Target, the tRNA threonylcarbamoyladenosine biosynthesis protein TsaE from Verrucomicrobiales: MQQLFPIEIHSAEAMKDFGSSLAKQLRSGDILALIGDLGAGKTQLTQGIASALGRTDAVTSPTFALVNEYKDCAPELIHFDWYRMERPEELLAIGWEDYLERDAILVIEWPDRFPEMIPAGSHCIHIEHLESGRRLSYAQA

Starting antibody Fv, with heavy (HC) and light (LC) chains each numbered sequentially: VH: QVQLVQSGAEVKKPGSSVKVSCKASGGTFTRNKIHWVRQAPGQGLEWIGRIAPRSGKTNYNQKFKGRATITADKSTSTAYMELSSLRSEDTAVYYCARRGEDRSNYFDYWGQGTLVTVSS VL: QIQLTQSPSSLSASVGDRVTITCSASSSDIKIYWYQQKPGKAPKAWIYHNSNLASGVPSRFSGSGSGTDYTLTISSLQPEDFATYYCQQLDELPSTFGGGTKVEIK

Predicted structure:
């Protein structure tokens, strides 16, 4: 995992390609926390991961739905967006603890909304804007 | 190498209980869910339930209507399945299996099976 | 719960024959696993996610299917393929298995 970072990405296509490479390092039970500003490429990275796991349909951020379950992925991919949540109780209300027990890979956009809710051992990816592109760095929670 | 070793065969009377053990070695016990599957003589495979050893959370086939209890002991890397109020139709080989964490996600390792015979 | 119906329940075939086993699901577009079981042994994973061969499975085996209908095919039956084959779904709990197909060599 961490041997893939740091990396600079200079296009949406390269972000999706990197997501596909990242998927090869992910296993059922893994949690990926994507930290970056609006437009940083979090959903594009998630699309690359999902495509590598077998999804053919589009991936969009679940900003309003809060969670998308991609059951056509193998393993299943569960995609969260914490941006619109105001309190951790809202995350618990949608069944967060049950999702943690799924035989799935979890991807979280805006995890820094509730840093205390990020599980220990999660793969945290920081996406920084560059003048031309993005830099992705890795830390484990 | 990952290995699941089950307790030995048992002969039980109707109405009694049996507890089968499944000891895991060669892997990280808490990363894989442990499933229990049975097979009556000459019949197919039937899923009983599962446990997530990390949290202790379980899921059961409703067919067993609270007769099955699945537990795990992290300190010994051992899962258990207890079946109560035994009937003759509970005579079967009982398997534990772990769900693989790789992208294939199938039951990658199985115990050797435990024959439970229920007879009067 | 998702029901899986296998057919045939048993078959006899000669070495070299093409054999096809079917699994019909009560729900659409699920991931099907196939297991091979020999007498007195635990099942072995054989095919995963409808069409992918598990490690060590000979290339004469193939899986296919979508929607509600899934198949396991043996292109040229060999004596070691004598076994019972089960389909399984893990898309929802309770997990369910097909009734099995016993393949006998003439």
């Amino acid at each position: 995992m961490q041997q893939l970072f740091p990396i600079e990405i200079h296009s949406a296509e390269a972000m999706k390609d990197f997501g596909s490479s990242l998927a090869k390092q992910l296993r059922s039970g893994d949690i990926l926390a994507l930290i970056g500003d609006l437009g940083a490429g979090k959903t594009q990275l998630t699309q690359g991961i999902a495509s590598a796991l077998g999804r053919t349909d589009a991936v969009t951020s679940p900003t309003f739905a809060l969670v998308n379950e991609y059951k056509d992925c193998a393993p299943e991919l569960i995609h969260f967006d914490w941006y619109r949540m105001e309190r951790p109780e809202e995350l618990l209300a949608i069944g967060w603890e049950d999702y943690l027990e799924r035989d799935a890979i979890l991807v979280i956009e805006w995890p820094d909304r509730f840093p205390e809710m990020i599980p220990a051992g999660s793969h945290c990816i920081h996406i920084e804007h560059l003048e031309s592109g993005r830099r992705l760095s890795y830390a484990q929670a | 190498q990952v290995q699941l070793v089950q307790s030995g065969a048992e002969v039980k009377k109707p109405g009694s209980s049996v507890k089968v053990s499944c000891k895991a070695s060669g892997g990280t016990f808490t990363r894989n869910k442990i499933h229990w599957v049975r097979q009556a003589p000459g019949q197919g495979l039937e899923w009983i339930g599962r446990i997530a050893p990390r949290s202790g959370k379980t899921n059961y086939n409703q067919k067993f209507k609270g007769r099955a209890t699945i537990t795990a002991d992290k300190s010994t890397s051992t899962a258990y399945m207890e079946l109560s109020s035994l009937r003759s139709e509970d005579t079967a080989v009982y398997y534990c299996a772990r769900r693989g964490e790789d992208r294939s996600n199938y039951f990658d390792y199985w115990g050797q099976g435990t024959l439970v015979t229920v007879s009067s | 719960q998702i029901q899986l119906t296998q057919s045939p329940s048993s078959l006899s075939a000669s070495v070299g024959d093409r054999v096809t086993i079917t699994c019909s699901a009560s729900s659409s577009d699920i991931k099907i696993y196939w297991y091979q079981q020999k007498p007195g042994k635990a099942p072995k994973a054989w095919i995963y996610h409808n069409s992918n061969l598990a490690s060590g499975v000979p290339s004469r085996f193939s899986g296919s299917g979508s929607g509600t209908d899934y198949t396991l095919t043996i292109s040229s039956l060999q004596p070691e393929d004598f076994a019972t084959y089960y389909c399984q779904q893990l898309d929802e709990l309770p997990s369910t298995f097909g009734g099995g197909t016993k393949v006998e060599i003439k």

Every structure and outcome here comes from a computational prediction, and none has been measured.

## Round 1: LC K31Y

Problem: LC K31, in CDR-L1, hydrogen-bonds to the backbone of target K71 and C73 and rests against target A74. Can tyrosine take its place?

Solution: The variant ranks far worse than the start, which remains the parent. No reliable binding pose emerges. A rigid ring with one hydroxyl probably cannot replace a flexible amine that reaches two backbone carbonyls.

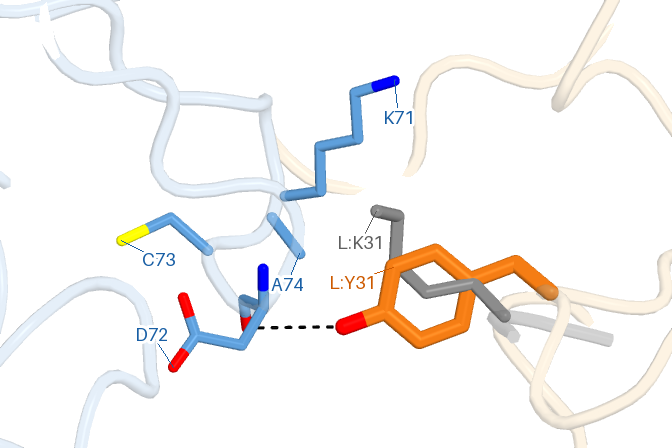
LC K31Y, with the old side chain in gray, the new one in orange, and target K71, D72, C73 and A74 in blue. Only one of the repeated predictions is pictured each time, with dashes for its possible hydrogen bonds; the text follows the consensus of the predictions, so the two can differ.

## Round 2: HC R99N

Problem: HC R99, in CDR-H3, lies against target D103 and forms a salt bridge with it. What does asparagine do here?

Solution: The predicted effect is strongly negative, so the parent stays. The antibody can no longer be placed with confidence, likely because the short, neutral amide gives up the salt bridge.

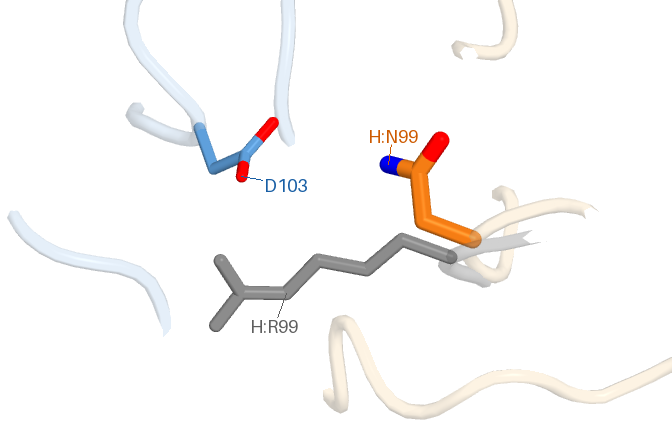
HC R99N beside target D103.

## Round 3: HC K33T

Problem: HC K33, in CDR-H1, touches target E101 and D103, hydrogen-bonding to the backbone of the first and pairing with the charge of the second. How does threonine fare?

Solution: The calculation strongly disfavors it, and lysine stays. The pose becomes uncertain. Threonine presumably lacks the reach and charge to serve this acidic patch.

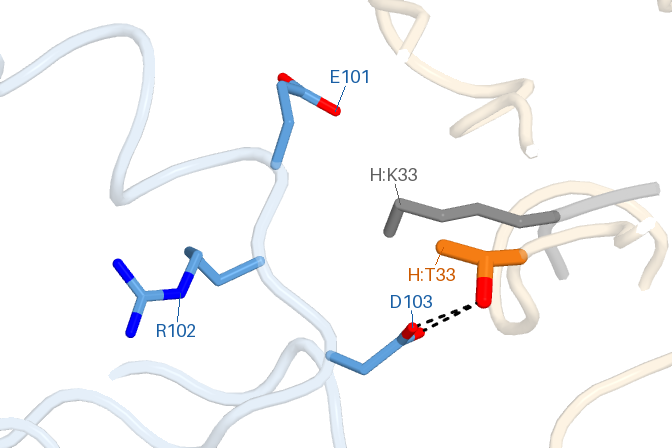
HC K33T with target E101, R102 and D103.

## Round 4: HC D102M

Problem: HC D102, in CDR-H3, only grazes target P75. What follows from a hydrophobic methionine?

Solution: The variant ranks about the same, and the parent is kept. In a different pose, methionine contacts target G29, I31, L100 and L106, and its backbone hydrogen-bonds to that of target L100. New contacts in a rearranged complex need not add up to a net gain.

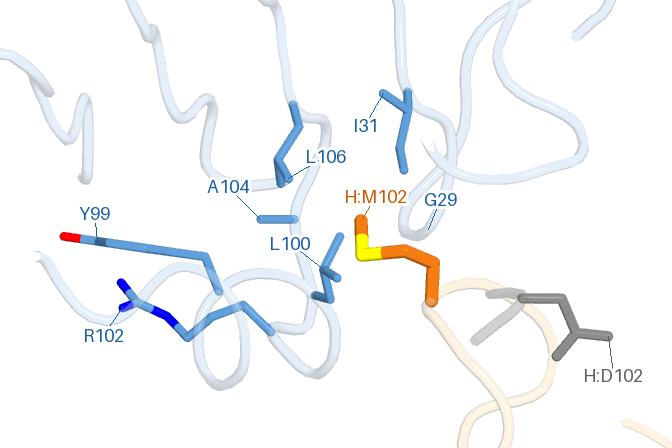
HC D102M, with the old binder laid onto the new pose, near target G29, I31, L100 and L106.

## Round 5: HC A52N

Problem: HC A52, in CDR-H2, makes scant contact with target E101. How does asparagine compare?

Solution: It ranks far better, and this variant becomes the parent. Asparagine sits against target E101 and hydrogen-bonds to it. The gain likely comes from an amide donor that reaches an acidic residue which alanine's methyl could only brush.

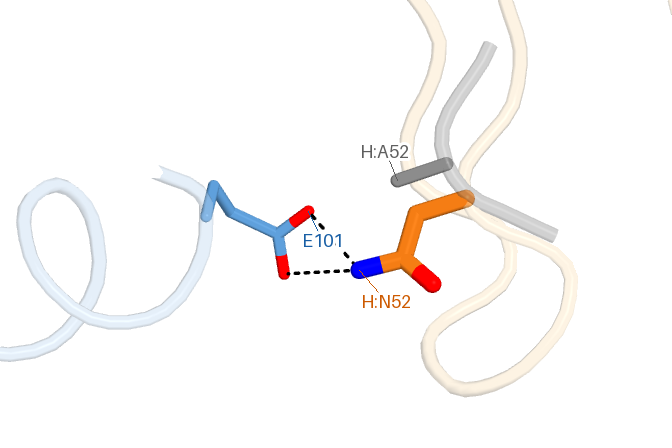
HC A52N beside target E101.

## Round 6: HC R103W

Problem: HC R103, in CDR-H3, leans on target L53 and P75. Does tryptophan suit this nonpolar surface?

Solution: The edit is computed to be highly unfavorable and is dropped. No dependable pose remains to explain why, though the rigid double ring may be too bulky where arginine can bend.

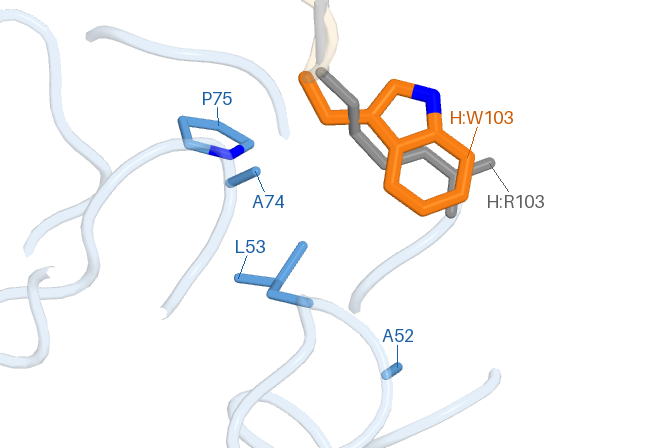
HC R103W with target A52, L53, A74 and P75.

## Round 7: HC E101D

Problem: HC E101, in CDR-H3, lies along target R27, forms a salt bridge with it, and shares a backbone hydrogen bond with target S28. What if it is shortened to aspartate?

Solution: The predicted effect is positive, and the edit joins the parent. Aspartate keeps all those interactions and also nestles against target S28. Losing one methylene may let the loop fit more snugly while preserving the charge pair.

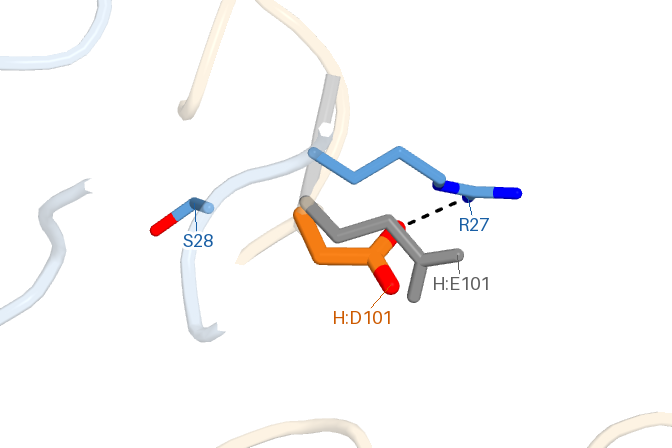
HC E101D with target R27 and S28.

## Round 8: HC R31F

Problem: HC R31, in CDR-H1, forms a salt bridge with target D30 and hydrogen-bonds to the backbone of target S28, but sits near the like charge of target R27. How does uncharged phenylalanine fare?

Solution: It is predicted to diminish binding sharply, so arginine stays. The ring merely brushes target R27. Losing both polar interactions apparently outweighs any relief from repulsion.

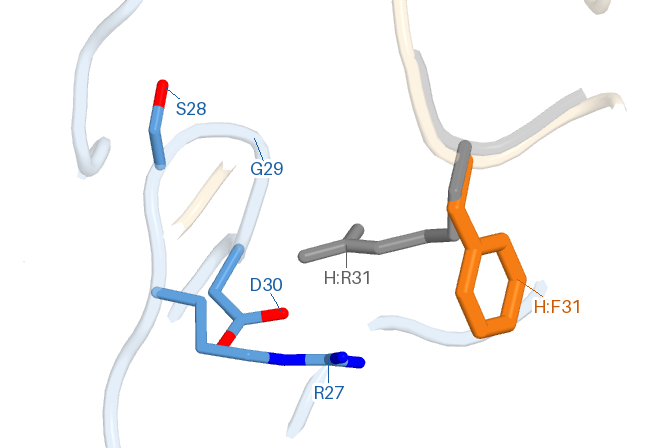
HC R31F with target R27, S28, G29 and D30.

## Round 9: HC R99I

Problem: HC R99 offers target D103 both packing and an opposite charge. Can nonpolar isoleucine serve instead?

Solution: The variant ranks far worse and is set aside. Isoleucine hardly reaches target D103, although HC N105 gains hydrogen bonds to target S28 and the backbone of target D103. As with asparagine, the missing salt bridge is the likely cost, and the new bonds do not offset it.

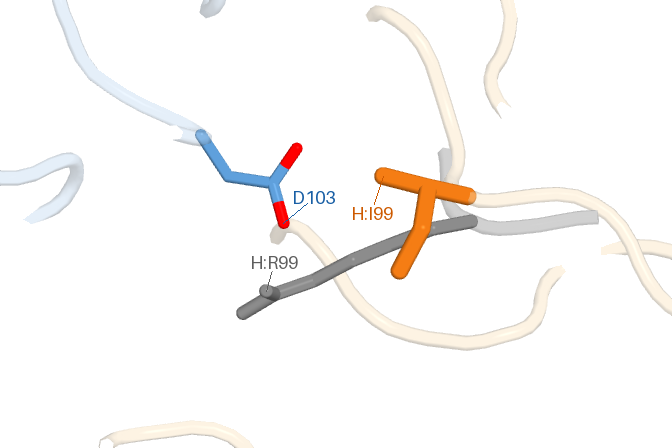
HC R99I beside target D103.

## Round 10: HC S55H

Problem: HC S55, in CDR-H2, hydrogen-bonds to target E101. What happens with histidine, a larger potential donor?

Solution: The calculation disfavors it, leaving the parent unchanged. The hydrogen bond disappears, and only a glancing contact with target E101 remains. Serine's small hydroxyl probably fits a geometry that the ring cannot match.

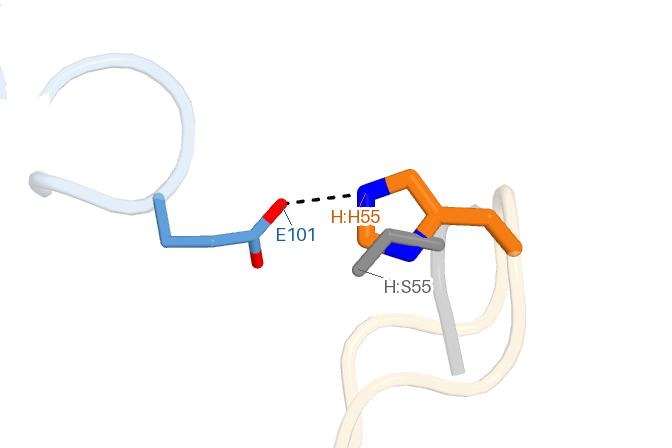
HC S55H beside target E101.

## Round 11: HC R103H

Problem: In the current parent, HC R103 rests against target P75. What does histidine do at this CDR-H3 position?

Solution: It is predicted to boost binding and is carried forward. Histidine contacts target L53 and P75 and hydrogen-bonds to the backbone of target A23 and L26. Its compact ring, with two nitrogens, seems to combine packing and polar bonding where tryptophan may be too large.

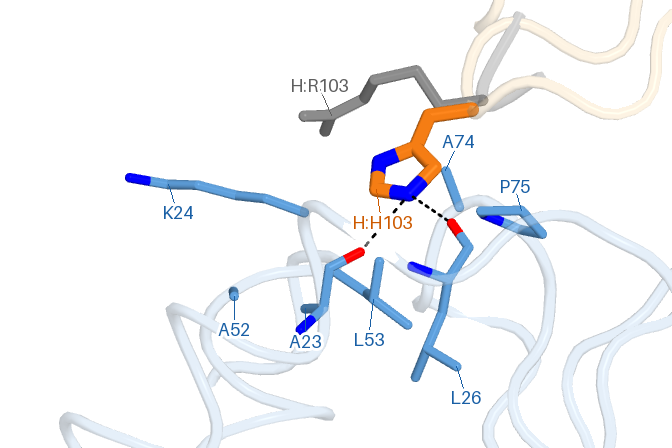
HC R103H with target A23, L26, L53 and P75.

## Round 12: LC H49I

Problem: LC H49, in CDR-L2, sits against target A74. How does isoleucine pair with this small nonpolar residue?

Solution: The edit is computed to be unfavorable and is not kept. Isoleucine scarcely meets target A74, while HC H103 loses its packing against target P75 and its bonds to the backbone of target A23 and L26. LC H49 may therefore help position CDR-H3.

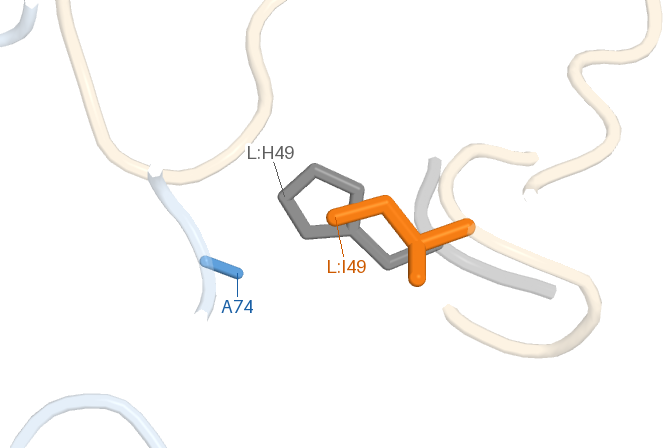
LC H49I beside target A74.

## Round 13: HC D102Y

Problem: HC D102 still makes only marginal contact with target P75. What is the effect of tyrosine?

Solution: The predicted effect is strongly negative, so aspartate remains. The complex has no trustworthy pose, and the old contact does not explain the drop. Since flexible methionine is tolerated in an earlier parent, the rigid ring may be hard to accommodate.

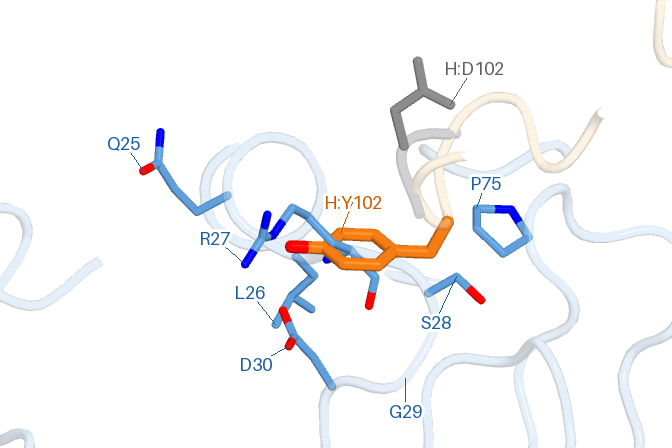
HC D102Y, laid onto the parent's pose, with target Q25 through D30 and P75.

## Round 14: HC T58A

Problem: HC T58, in CDR-H2, has no consistent contact with the target. Does trimming it to alanine matter?

Solution: The computed effect is neutral, and the parent keeps threonine. Alanine makes no lasting contact either, suggesting that this side chain contributes little to the interface.

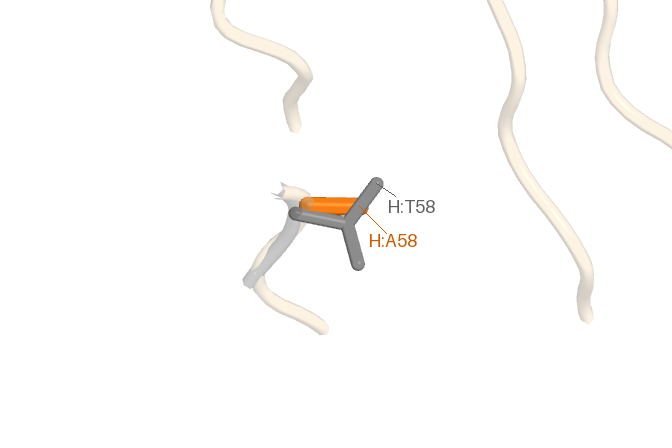
HC T58A, with no target residue close enough to be drawn.

## Round 15: HC R31D

Problem: HC R31 engages target D30 and the backbone of target S28, close to positively charged target R27. What does reversing its charge with aspartate do?

Solution: The variant ranks worse, and the parent stands. Aspartate makes no stable target contact, even with target R27. As with phenylalanine, the loss of arginine's salt bridge and hydrogen bond is the probable cause.

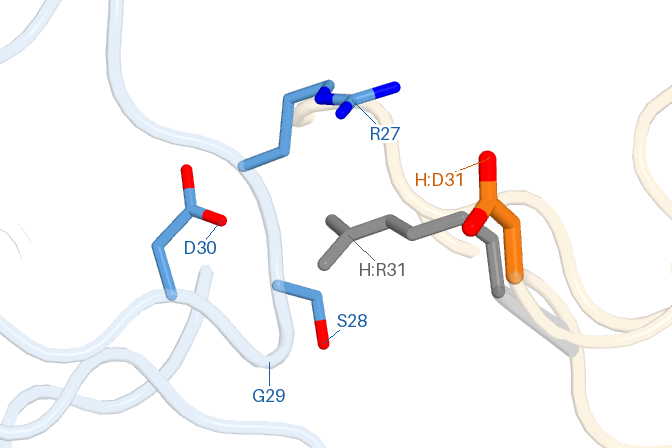
HC R31D with target R27, S28, G29 and D30.

## The resulting design

The best design carries HC A52N, HC E101D and HC R103H. It ranks far better than the start, and its interface is predicted with confidence.

Final sequence: VH: QVQLVQSGAEVKKPGSSVKVSCKASGGTFTRNKIHWVRQAPGQGLEWIGRINPRSGKTNYNQKFKGRATITADKSTSTAYMELSSLRSEDTAVYYCARRGDDHSNYFDYWGQGTLVTVSS VL: QIQLTQSPSSLSASVGDRVTITCSASSSDIKIYWYQQKPGKAPKAWIYHNSNLASGVPSRFSGSGSGTDYTLTISSLQPEDFATYYCQQLDELPSTFGGGTKVEIK

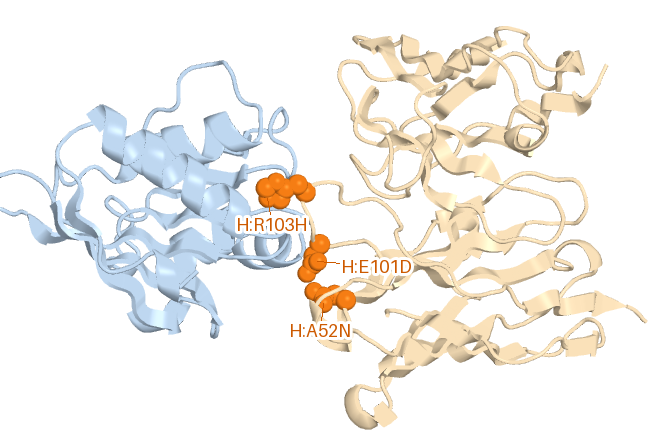
The whole final complex, with the target in pale blue, the binder in pale orange, and side chains that differ from the start as orange spheres.

The predictions favor long, positive side chains facing the target's acidic patch: HC K33, R50 and R99 at target D103, and HC K57 at target D98, although HC R50 and K57 are not varied here. Around target E101, they favor small hydrogen-bond donors, HC N52 and S55.

Along target R27 to D30, the preferred pattern is a short acid at HC 101 and arginine at HC 31. Near target L53, A74 and P75, the calculation favors side chains that both pack and bond to backbone, namely HC H103 and LC K31, with LC H49 apparently in support.

The predictions argue against removing the salt bridges, replacing LC K31 with tyrosine or LC H49 with isoleucine, putting histidine at HC 55, or placing large aromatic rings at HC 102 and 103. Overall, they favor matched charges and hydrogen-bonding groups of suitable reach over added hydrophobic bulk.